The target, a WG repeat-containing protein from Bacillota (possibly a single domain of it): MNKIVPQSDIYNYLYNENYNGVRGFVSVDEHSNILKTLDDVFEGNRLDYDNTAFKIGNGVDGISKSVGNADTVYGKITYVLDDATGIKIPKDLQIATNAPYTGRGFTGSKNVVLPELVQDTRPFVDGDILGIYDAKTGELTQQFVYDSDLGWLLK

The starting design, a 66-residue minibinder: GLENSKLYREYSKQEGYSVEQLEKIIEFLLKYLPDKTAEDLEALDIEEFRDYQYEVLEKVIERVLQ

Here is the predicted structure of the unmutated complex.
């Protein structure tokens, strides 16, 4: 399972004790392998929230509202789903008013359709991964592994 | 064709999605429904189609847990 997060959320996961788990829309890793470009990542993972590097102001190109002018990185939380508790299919049609296809079990836009699930808050456990990716190249630049005693440890 | 179907008209009206997006969703669903064809899914009303979407997503969860 994975969740793509904006640069501002990376700081919170690393340093804010209230960011102690993964929650919200998540994807299956196998399905995410079709995301080849940053536009695919942005569109497939619903990075249309405020403070994201990929989309600001209803399709205005390239302007980020995150810390600083534009995000230079994005994050990817990766974890193993141990049981079906806390994973739900998005069935609430009223939630979907924020984008053409959100909350229906599929996300996407022009050329990308990505199945989405909803994770109720799942506390981080030993071996969960936070990857830091260059927002221009999509390359992995840093990796943290979760330790239940020490938090996120640089690998 | 498919753009003139009842499913597309209802899906586009309720969701605001394109024909291309619905085609990609159907293609994905068929991977988990070996006994179905695109024509089978295109003939459904939107509520029946959503029931198949939910069935497929349940199968996705089951596969990940294996």
């Amino acid at each position: 399972m994975n969740k793509i997060v904006p640069q501002s959320d990376i700081y919170n996961y690393l340093y804010n004790e209230n960011y102690n788990g993964v929650r919200g829309f998540v994807s299956v890793d196998e399905h995410s392998n079709i995301l080849k470009t940053l536009d695919d990542v942005f569109e497939g993972n619903r990075l249309d929230y405020d403070n994201t590097a990929f989309k600001i102001g209803n399709g205005v190109d390239g302007i980020s509202k995150s810390v600083g002018n534009a995000d230079t990185v994005y994050g990817k939380i990766t974890y193993v789903l141990d049981d079906a508790t806390g994973i739900k299919i998005p069935k609430d049609l009223q939630i979907a008013t924020n984008a053409p296809y959100t909350g229906r079990g599929f996300t996407g836009s022009k050329n990308v359709v990505l199945p989405e699930l909803v994770q109720d808050t799942r506390p981080f456990v030993d071996g969960d991964i936070l990857g830091i990716y260059d927002a221009k190249t999509g390359e992995l630049t840093q990796q943290f592994v979760y330790d239940s005693d020490l938090g996120w440890l640089l690998k | 064709g498919l753009e003139n179907s009842k499913l597309y008209r209802e899906y586009s009206k309720q969701e605001g999605y394109s024909v291309e997006q619905l085609e990609k969703i159907i293609e994905f669903l068929l991977k988990y429904l070996p006994d179905k064809t695109a024509e089978d899914l295109e003939a459904l009303d939107i509520e029946e189609f959503r029931d198949y979407q939910y069935e497929v997503l349940e199968k996705v969860i089951e596969r990940v847990l294996q």

The site is made mostly of target loops. Binder helix 2 lies against target H31, F106, V113 and P115, while helix 4 runs past F106, I89, I87 and L117, leading into L65 beside the target's L81 to A84 loop. From helix 1, binder E15 forms a salt bridge with target R104. Residues numbered above 66 always belong to the target; lower numbers are the binder's unless marked otherwise. Every structure and outcome here comes from prediction, and none from measurement.

The first variant changes E to Q at position 15, I to T at position 61 and L to Y at position 65. Under these edits, predicted affinity goes down sharply. They remove the charge that pairs with R104, shrink the side chain against I87 and L117, and put a ring beside the L81 loop. The binder cannot be placed reliably, so the cause stays open.

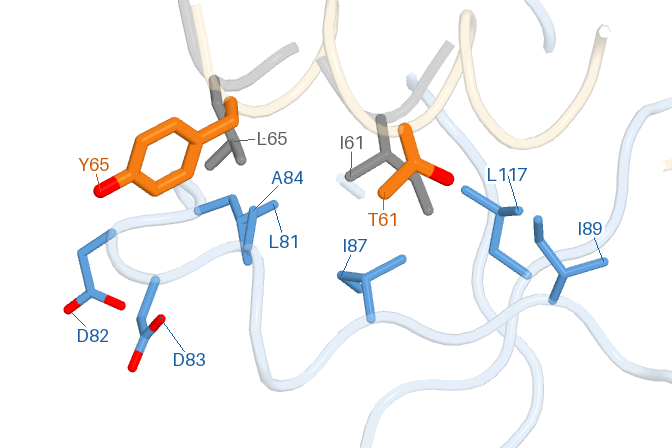
L to Y at position 65 and I to T at position 61 near target L81 to A84 and I87, with old side chains gray, new ones orange and target residues blue. Only one of the repeated predictions is pictured each time, with dashes for its possible hydrogen bonds; the text counts only contacts that most of the models share.

With E to N at position 15, F to A at position 28 and E to K at position 58 introduced, modelled affinity falls. No dependable binding mode emerges. Plausible costs are the R104 salt bridge and the ring that covered target H31, F106 and P115; the charge beside I89 also reverses.

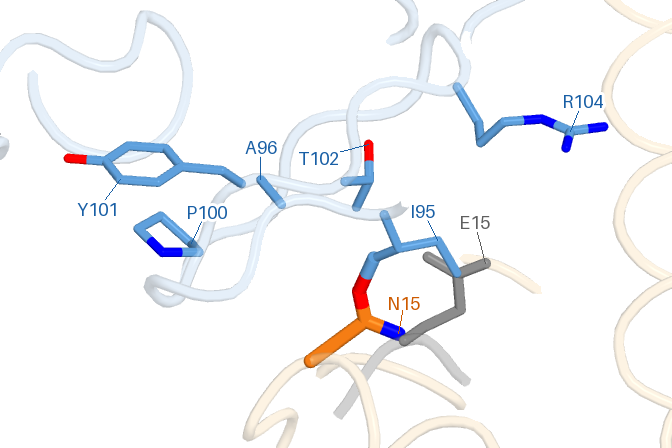
E to N at position 15, with target P100, Y101, T102 and R104.

My guess from the modelling is that Q to E at position 21, K to Q at position 24 and R to F at position 50 leave binding about unchanged. E21 loses the hydrogen bond to the S109 backbone, while Q24 gains one to that of K110. F50 replaces a repulsive charge near R104 with packing, yet the set brings no net benefit.

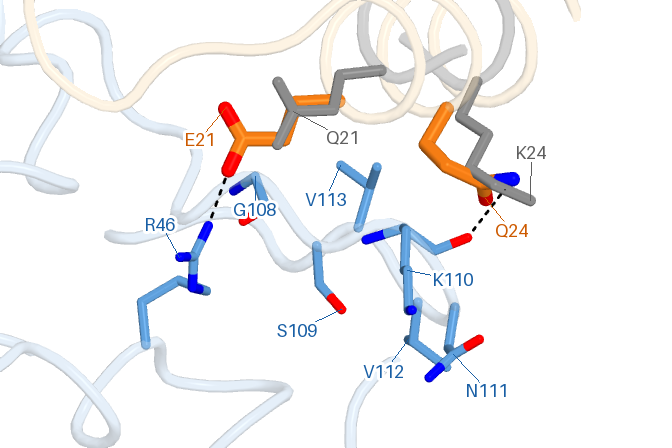
Q to E at position 21 and K to Q at position 24, along target G108 to V113.

Under E to K at position 15 and I to Y at position 61, computed affinity goes down. K15 cannot pair with the similarly charged R104 and finds no lasting partner. Y61 leaves I87 and reaches target V28, H31 and I89, while V64 and L65 lose L81, perhaps because the ring displaces the end of the helix.

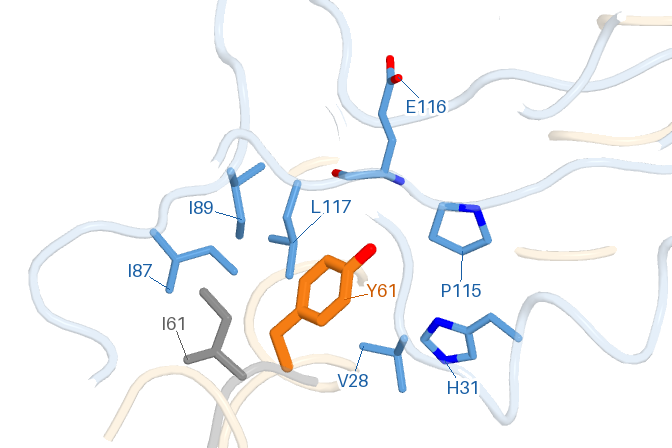
I to Y at position 61, among target V28, H31, I87, I89 and L117.

With E to Q at position 58 and I to S at position 61 introduced, predicted affinity falls. Q58 still rests on I89, but the small, polar S61 only grazes I87 and L117, and V64 loses target V28. Thinner hydrophobic packing is the likely cost.

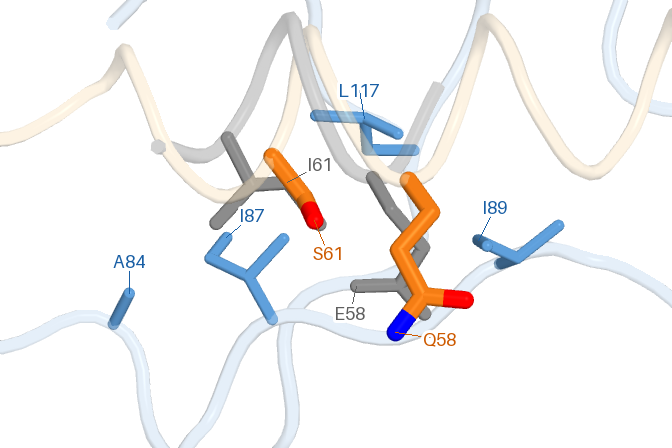
I to S at position 61 and E to Q at position 58, with target A84, I87, I89 and L117.

I expect E to A at position 15, Y to V at position 17 and K to R at position 24 to leave binding much as it is. The R104 salt bridge and Y17's hold on P100 disappear. However, Q14 now hydrogen-bonds to R104, and R24 to the backbone of K110 and N111, which may compensate.

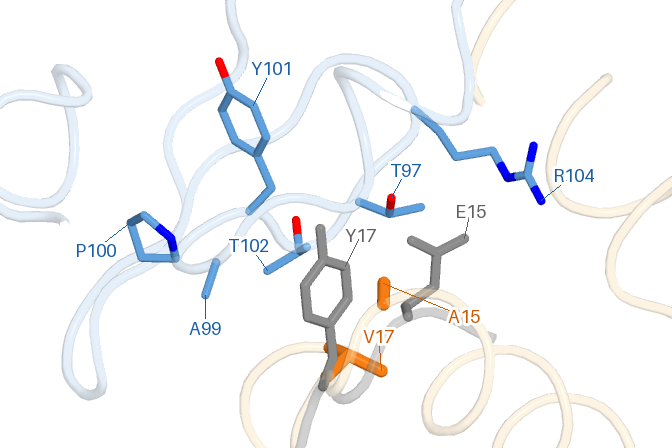
Y to V at position 17 and E to A at position 15, near target P100, T102 and R104.

Under I to H at position 25 and F to L at position 28, modelled affinity holds steady. H25 keeps the contacts with F106 and V113, and L28 still covers target H31, F106 and P115. A sizeable aliphatic side chain apparently can stand in for the ring at position 28.

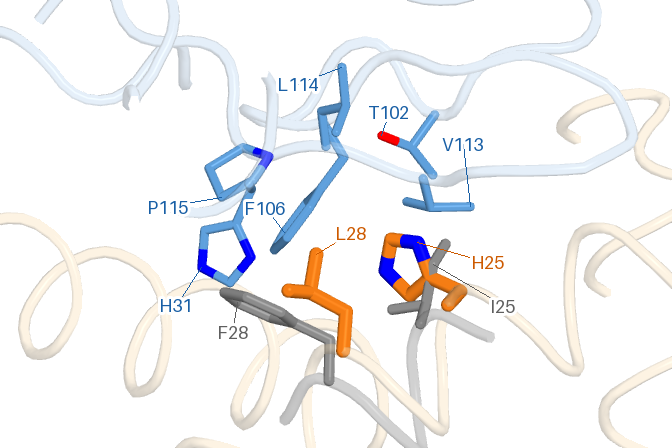
F to L at position 28 and I to H at position 25, with target H31, F106, V113 and P115.

With Q to I at position 21, L to K at position 29 and L to D at position 65 introduced, expected affinity falls. Isoleucine cannot repeat Q21's hydrogen bond to S109, and charges replace the leucines against F106 and the L81 loop. Burying charge is generally costly, but the modelled complex is too uncertain to confirm that explanation.

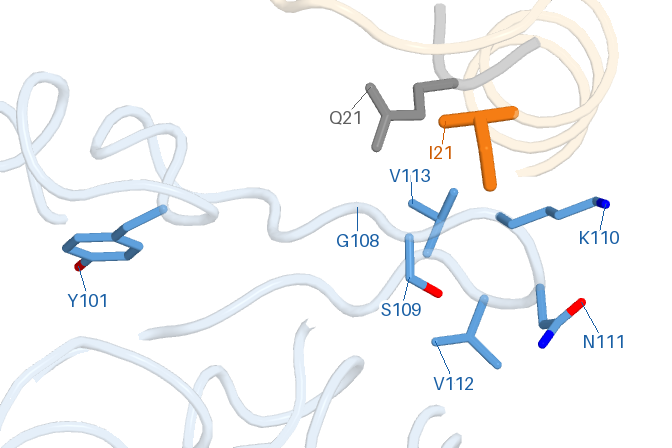
Q to I at position 21, beside target Y101 and G108 to V113.

My prediction is that L to M at position 29 and L to N at position 57 strengthen binding. M29 stays on F106. N57 retains the leucine's contact with I89, adds P115 and hydrogen-bonds to the G105 backbone. Nearby, Y54 bonds to the G103 backbone and E58 pairs with K91. Glycines leave their backbone accessible, which probably suits an amide partner, though neither edit is tested alone. This becomes the best design so far, and both edits carry forward.

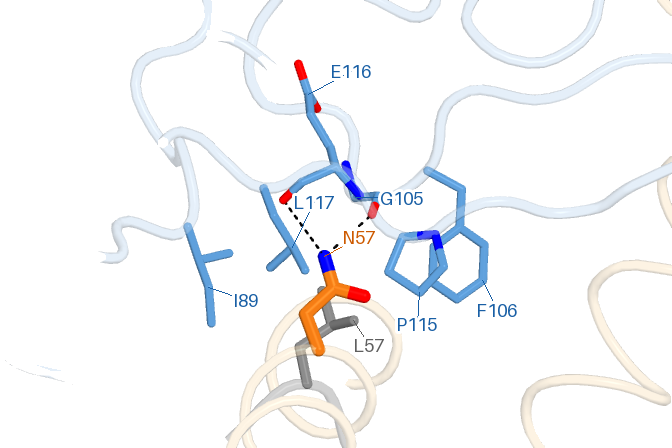
L to N at position 57, with target I89, G105, F106 and P115.

Under Q to N at position 14, E to R at position 15 and V to M at position 56, predicted affinity drops far below that of the best design so far. There, Q14 and E15 both engage R104, and V56 touches F106. Shortening one R104 partner and reversing the other's charge could hurt, as could crowding F106, but no trustworthy placement separates these possibilities.

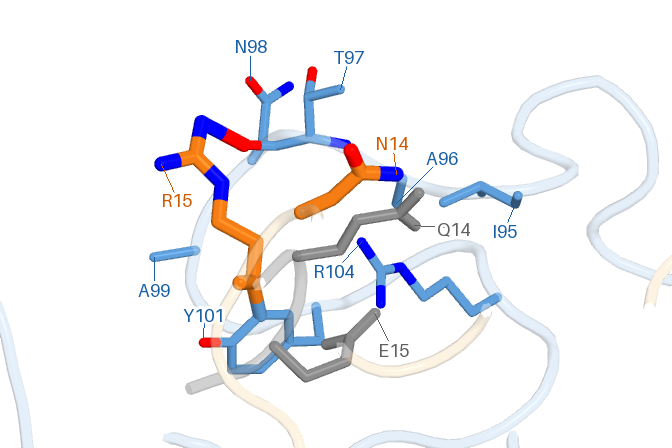
E to R at position 15 and Q to N at position 14, near target I95 to A99 and R104.

With E to Q at position 10, I to R at position 25 and R to L at position 50 introduced, computed affinity rises. Position 10 has no stable contact either way. R25 keeps F106 and V113, and L50 lies against R104 where an arginine had put like charges together. Relieved repulsion is plausible, although the earlier variant containing F50 gained nothing. The binder also shifts: Q53 takes over the G103 backbone bond from Y54, N57 reaches L117 and M29 leaves F106. All three edits join the best design so far.

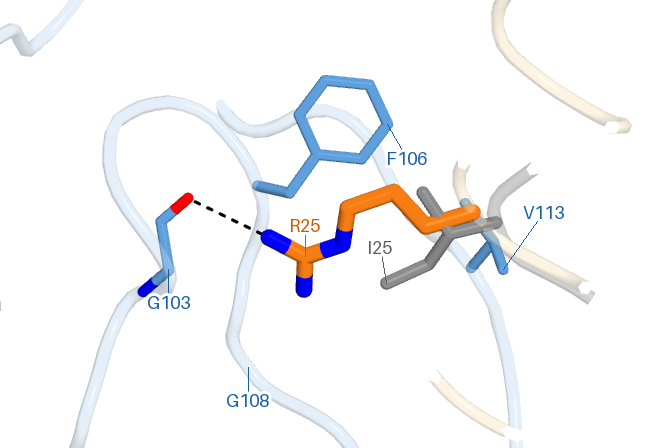
I to R at position 25, with target G103, F106, G108 and V113.

My guess from the computation is that Y to L at position 32 and I to F at position 61 weaken binding greatly. Leucine lacks the hydroxyl for a hydrogen bond to target H31, and phenylalanine may be too bulky beside I87, I89 and L117. Both ideas rest on the old contacts, since the new arrangement is unresolved.

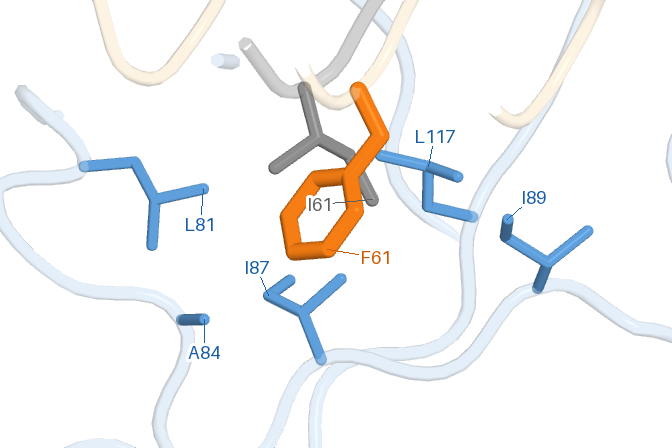
I to F at position 61, among target L81, A84, I87, I89 and L117.

Under Y to F at position 17 and I to L at position 46, predicted affinity holds steady. F17 gives up a hydrogen bond to the G108 backbone but lies against G108 and K110, while L46 firms up a marginal contact with I95. The hydroxyl seems dispensable, or else the added packing offsets its loss.

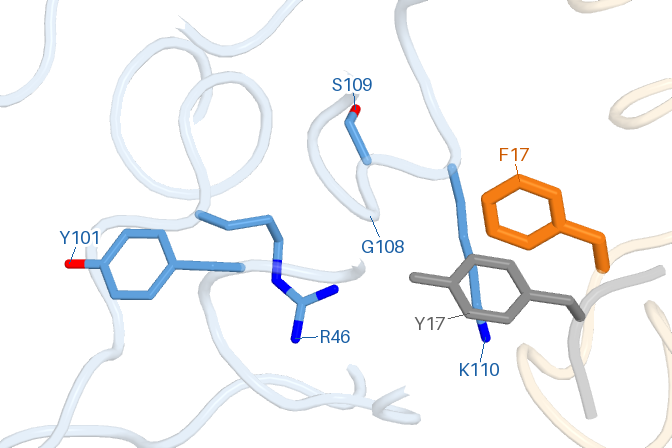
Y to F at position 17, near target Y101, G108, S109 and K110.

With E to D at position 47 and Q to E at position 53 introduced, modelled affinity stays about level. Position 47 remains without a steady partner. E53 keeps F106 and trades the G103 backbone bond for a salt bridge with R104, while R25 loses V113. The exchange appears roughly even.

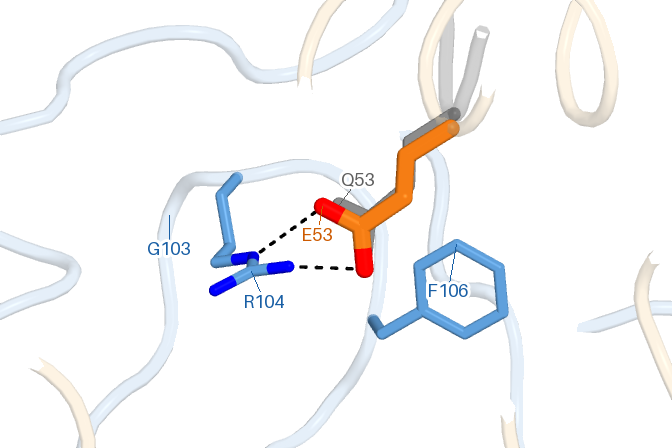
Q to E at position 53, with target G103, R104 and F106.

I expect Q to I at position 53 and V to A at position 64 to strengthen binding. I53 forgoes the G103 hydrogen bond and lays a nonpolar side chain across G105 and F106. A64 keeps target V28 but releases target M1 and L81. M29 regains F106, E58 meets I89 and V60 reaches P115, although N57 loses L117. Closer seating around F106 may explain the gain, with either edit contributing. Both enter the best design so far.

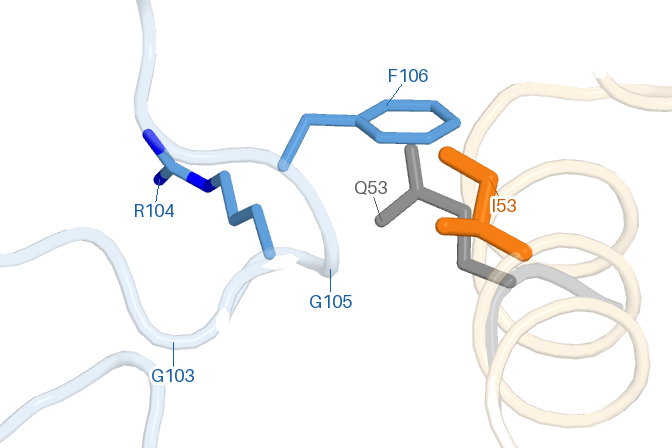
Q to I at position 53, along target G103 to F106.

Under E to D at position 15, R to Y at position 25 and L to F at position 50, computed affinity goes down steeply. D15 keeps the charge but loses R104, presumably for lack of reach. F50 touches R104 without the leucine's contact with L93. Y25 keeps F106 and V113 and bonds to the G108 backbone, but Y17 loses G108 and Q21 changes backbone partners. The new hydrogen bonds apparently do not repay these losses.

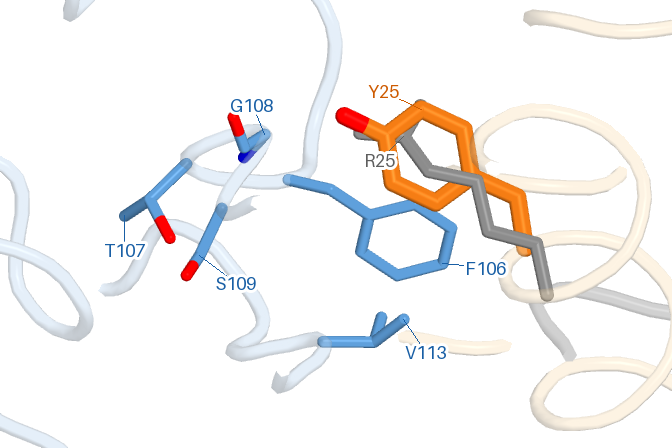
R to Y at position 25, with target F106 to S109 and V113.

With Y to L at position 17, N to R at position 57 and L to Y at position 65 introduced, predicted affinity falls a long way. L17 lets go of G108 and K110, and Q21 also loses K110. R57 swaps the G105 hydrogen bond for bonds to the P90 and E116 backbone, while Y65 keeps the leucine's neighbours. Loosening the K110 loop and forcing a charge among hydrophobic residues are both possible causes.

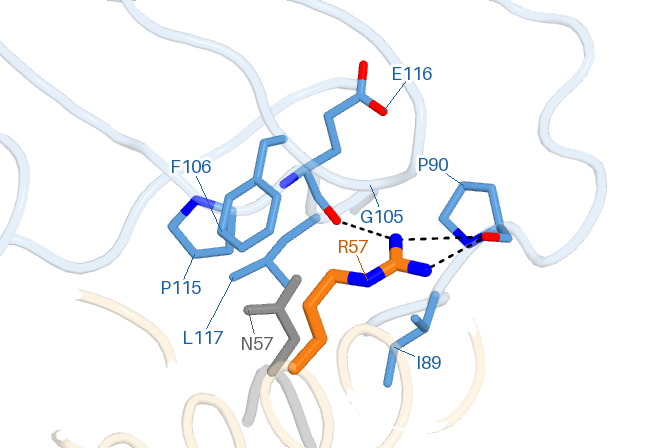
N to R at position 57, among target I89, P90, G105 and P115 to L117.

My prediction is that K to Q at position 24, I to T at position 61 and L to Q at position 65 leave binding essentially unchanged. Position 24 only brushes V113 either way. T61 keeps I87 and gains A84 while losing I89 and L117, and Q65 adds a hydrogen bond to the A84 backbone, which may compensate. Threonine at position 61, also present in the first variant, is thus tolerated in this setting.

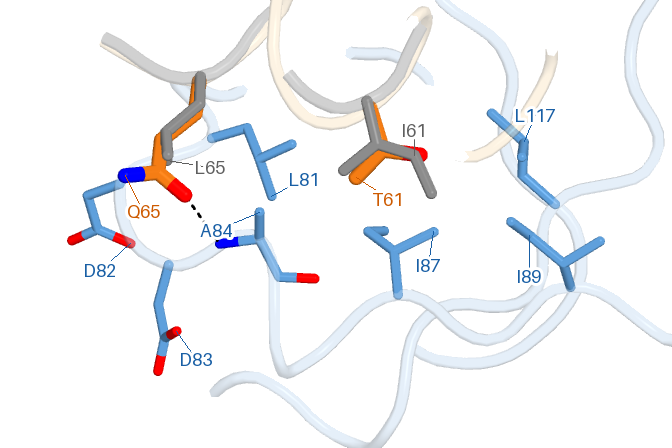
L to Q at position 65 and I to T at position 61, near target L81 to A84, I87 and L117.

The best design overall carries Q10, R25, M29, L50, I53, N57 and A64: GLENSKLYRQYSKQEGYSVEQLEKRIEFMLKYLPDKTAEDLEALDIEEFLDYIYEVNEKVIERALQ

It is predicted to bind far better than the starting design, and its interface is modelled with confidence.

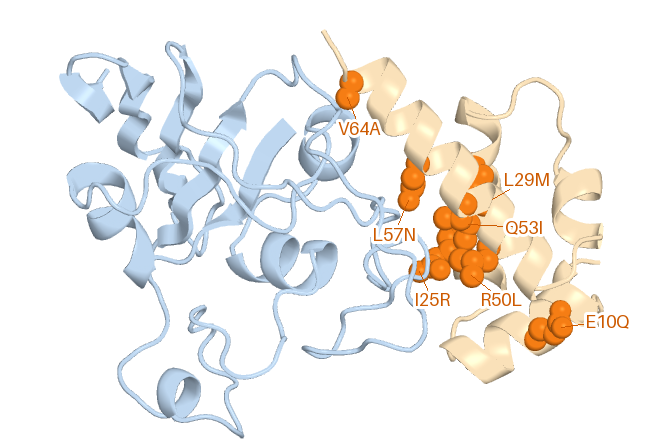
The whole final complex, with the target pale blue, the binder pale orange and side chains that differ from the start as orange spheres.

The predictions favor a largely nonpolar cover over target F106, supplied by binder F28, M29, I53 and probably the stem of R25. Leucine at position 28 and histidine at position 25 are tolerated. Around this core they favor polar groups that meet exposed target backbone: N57 at G105, Y54 at G103, Y17 at G108 and Q21 at K110. Y32 and V60 hold target H31. Near R104, the preferred combination is leucine at position 50 and glutamate at position 15; the only variant to replace that glutamate without penalty gains a bond from Q14 to R104. At the far end, a medium, branched side chain suits position 61, alanine suffices at 64, and leucine or glutamine fits at 65.

The predictions disfavor variants with a positive charge or a shorter acid at position 15, alanine at 28, lysine at 29, arginine at 57, a ring or serine at 61, and tyrosine or aspartate at 65. Because every variant combines edits, these are inferences, best supported where the pattern recurs, as at positions 15 and 61.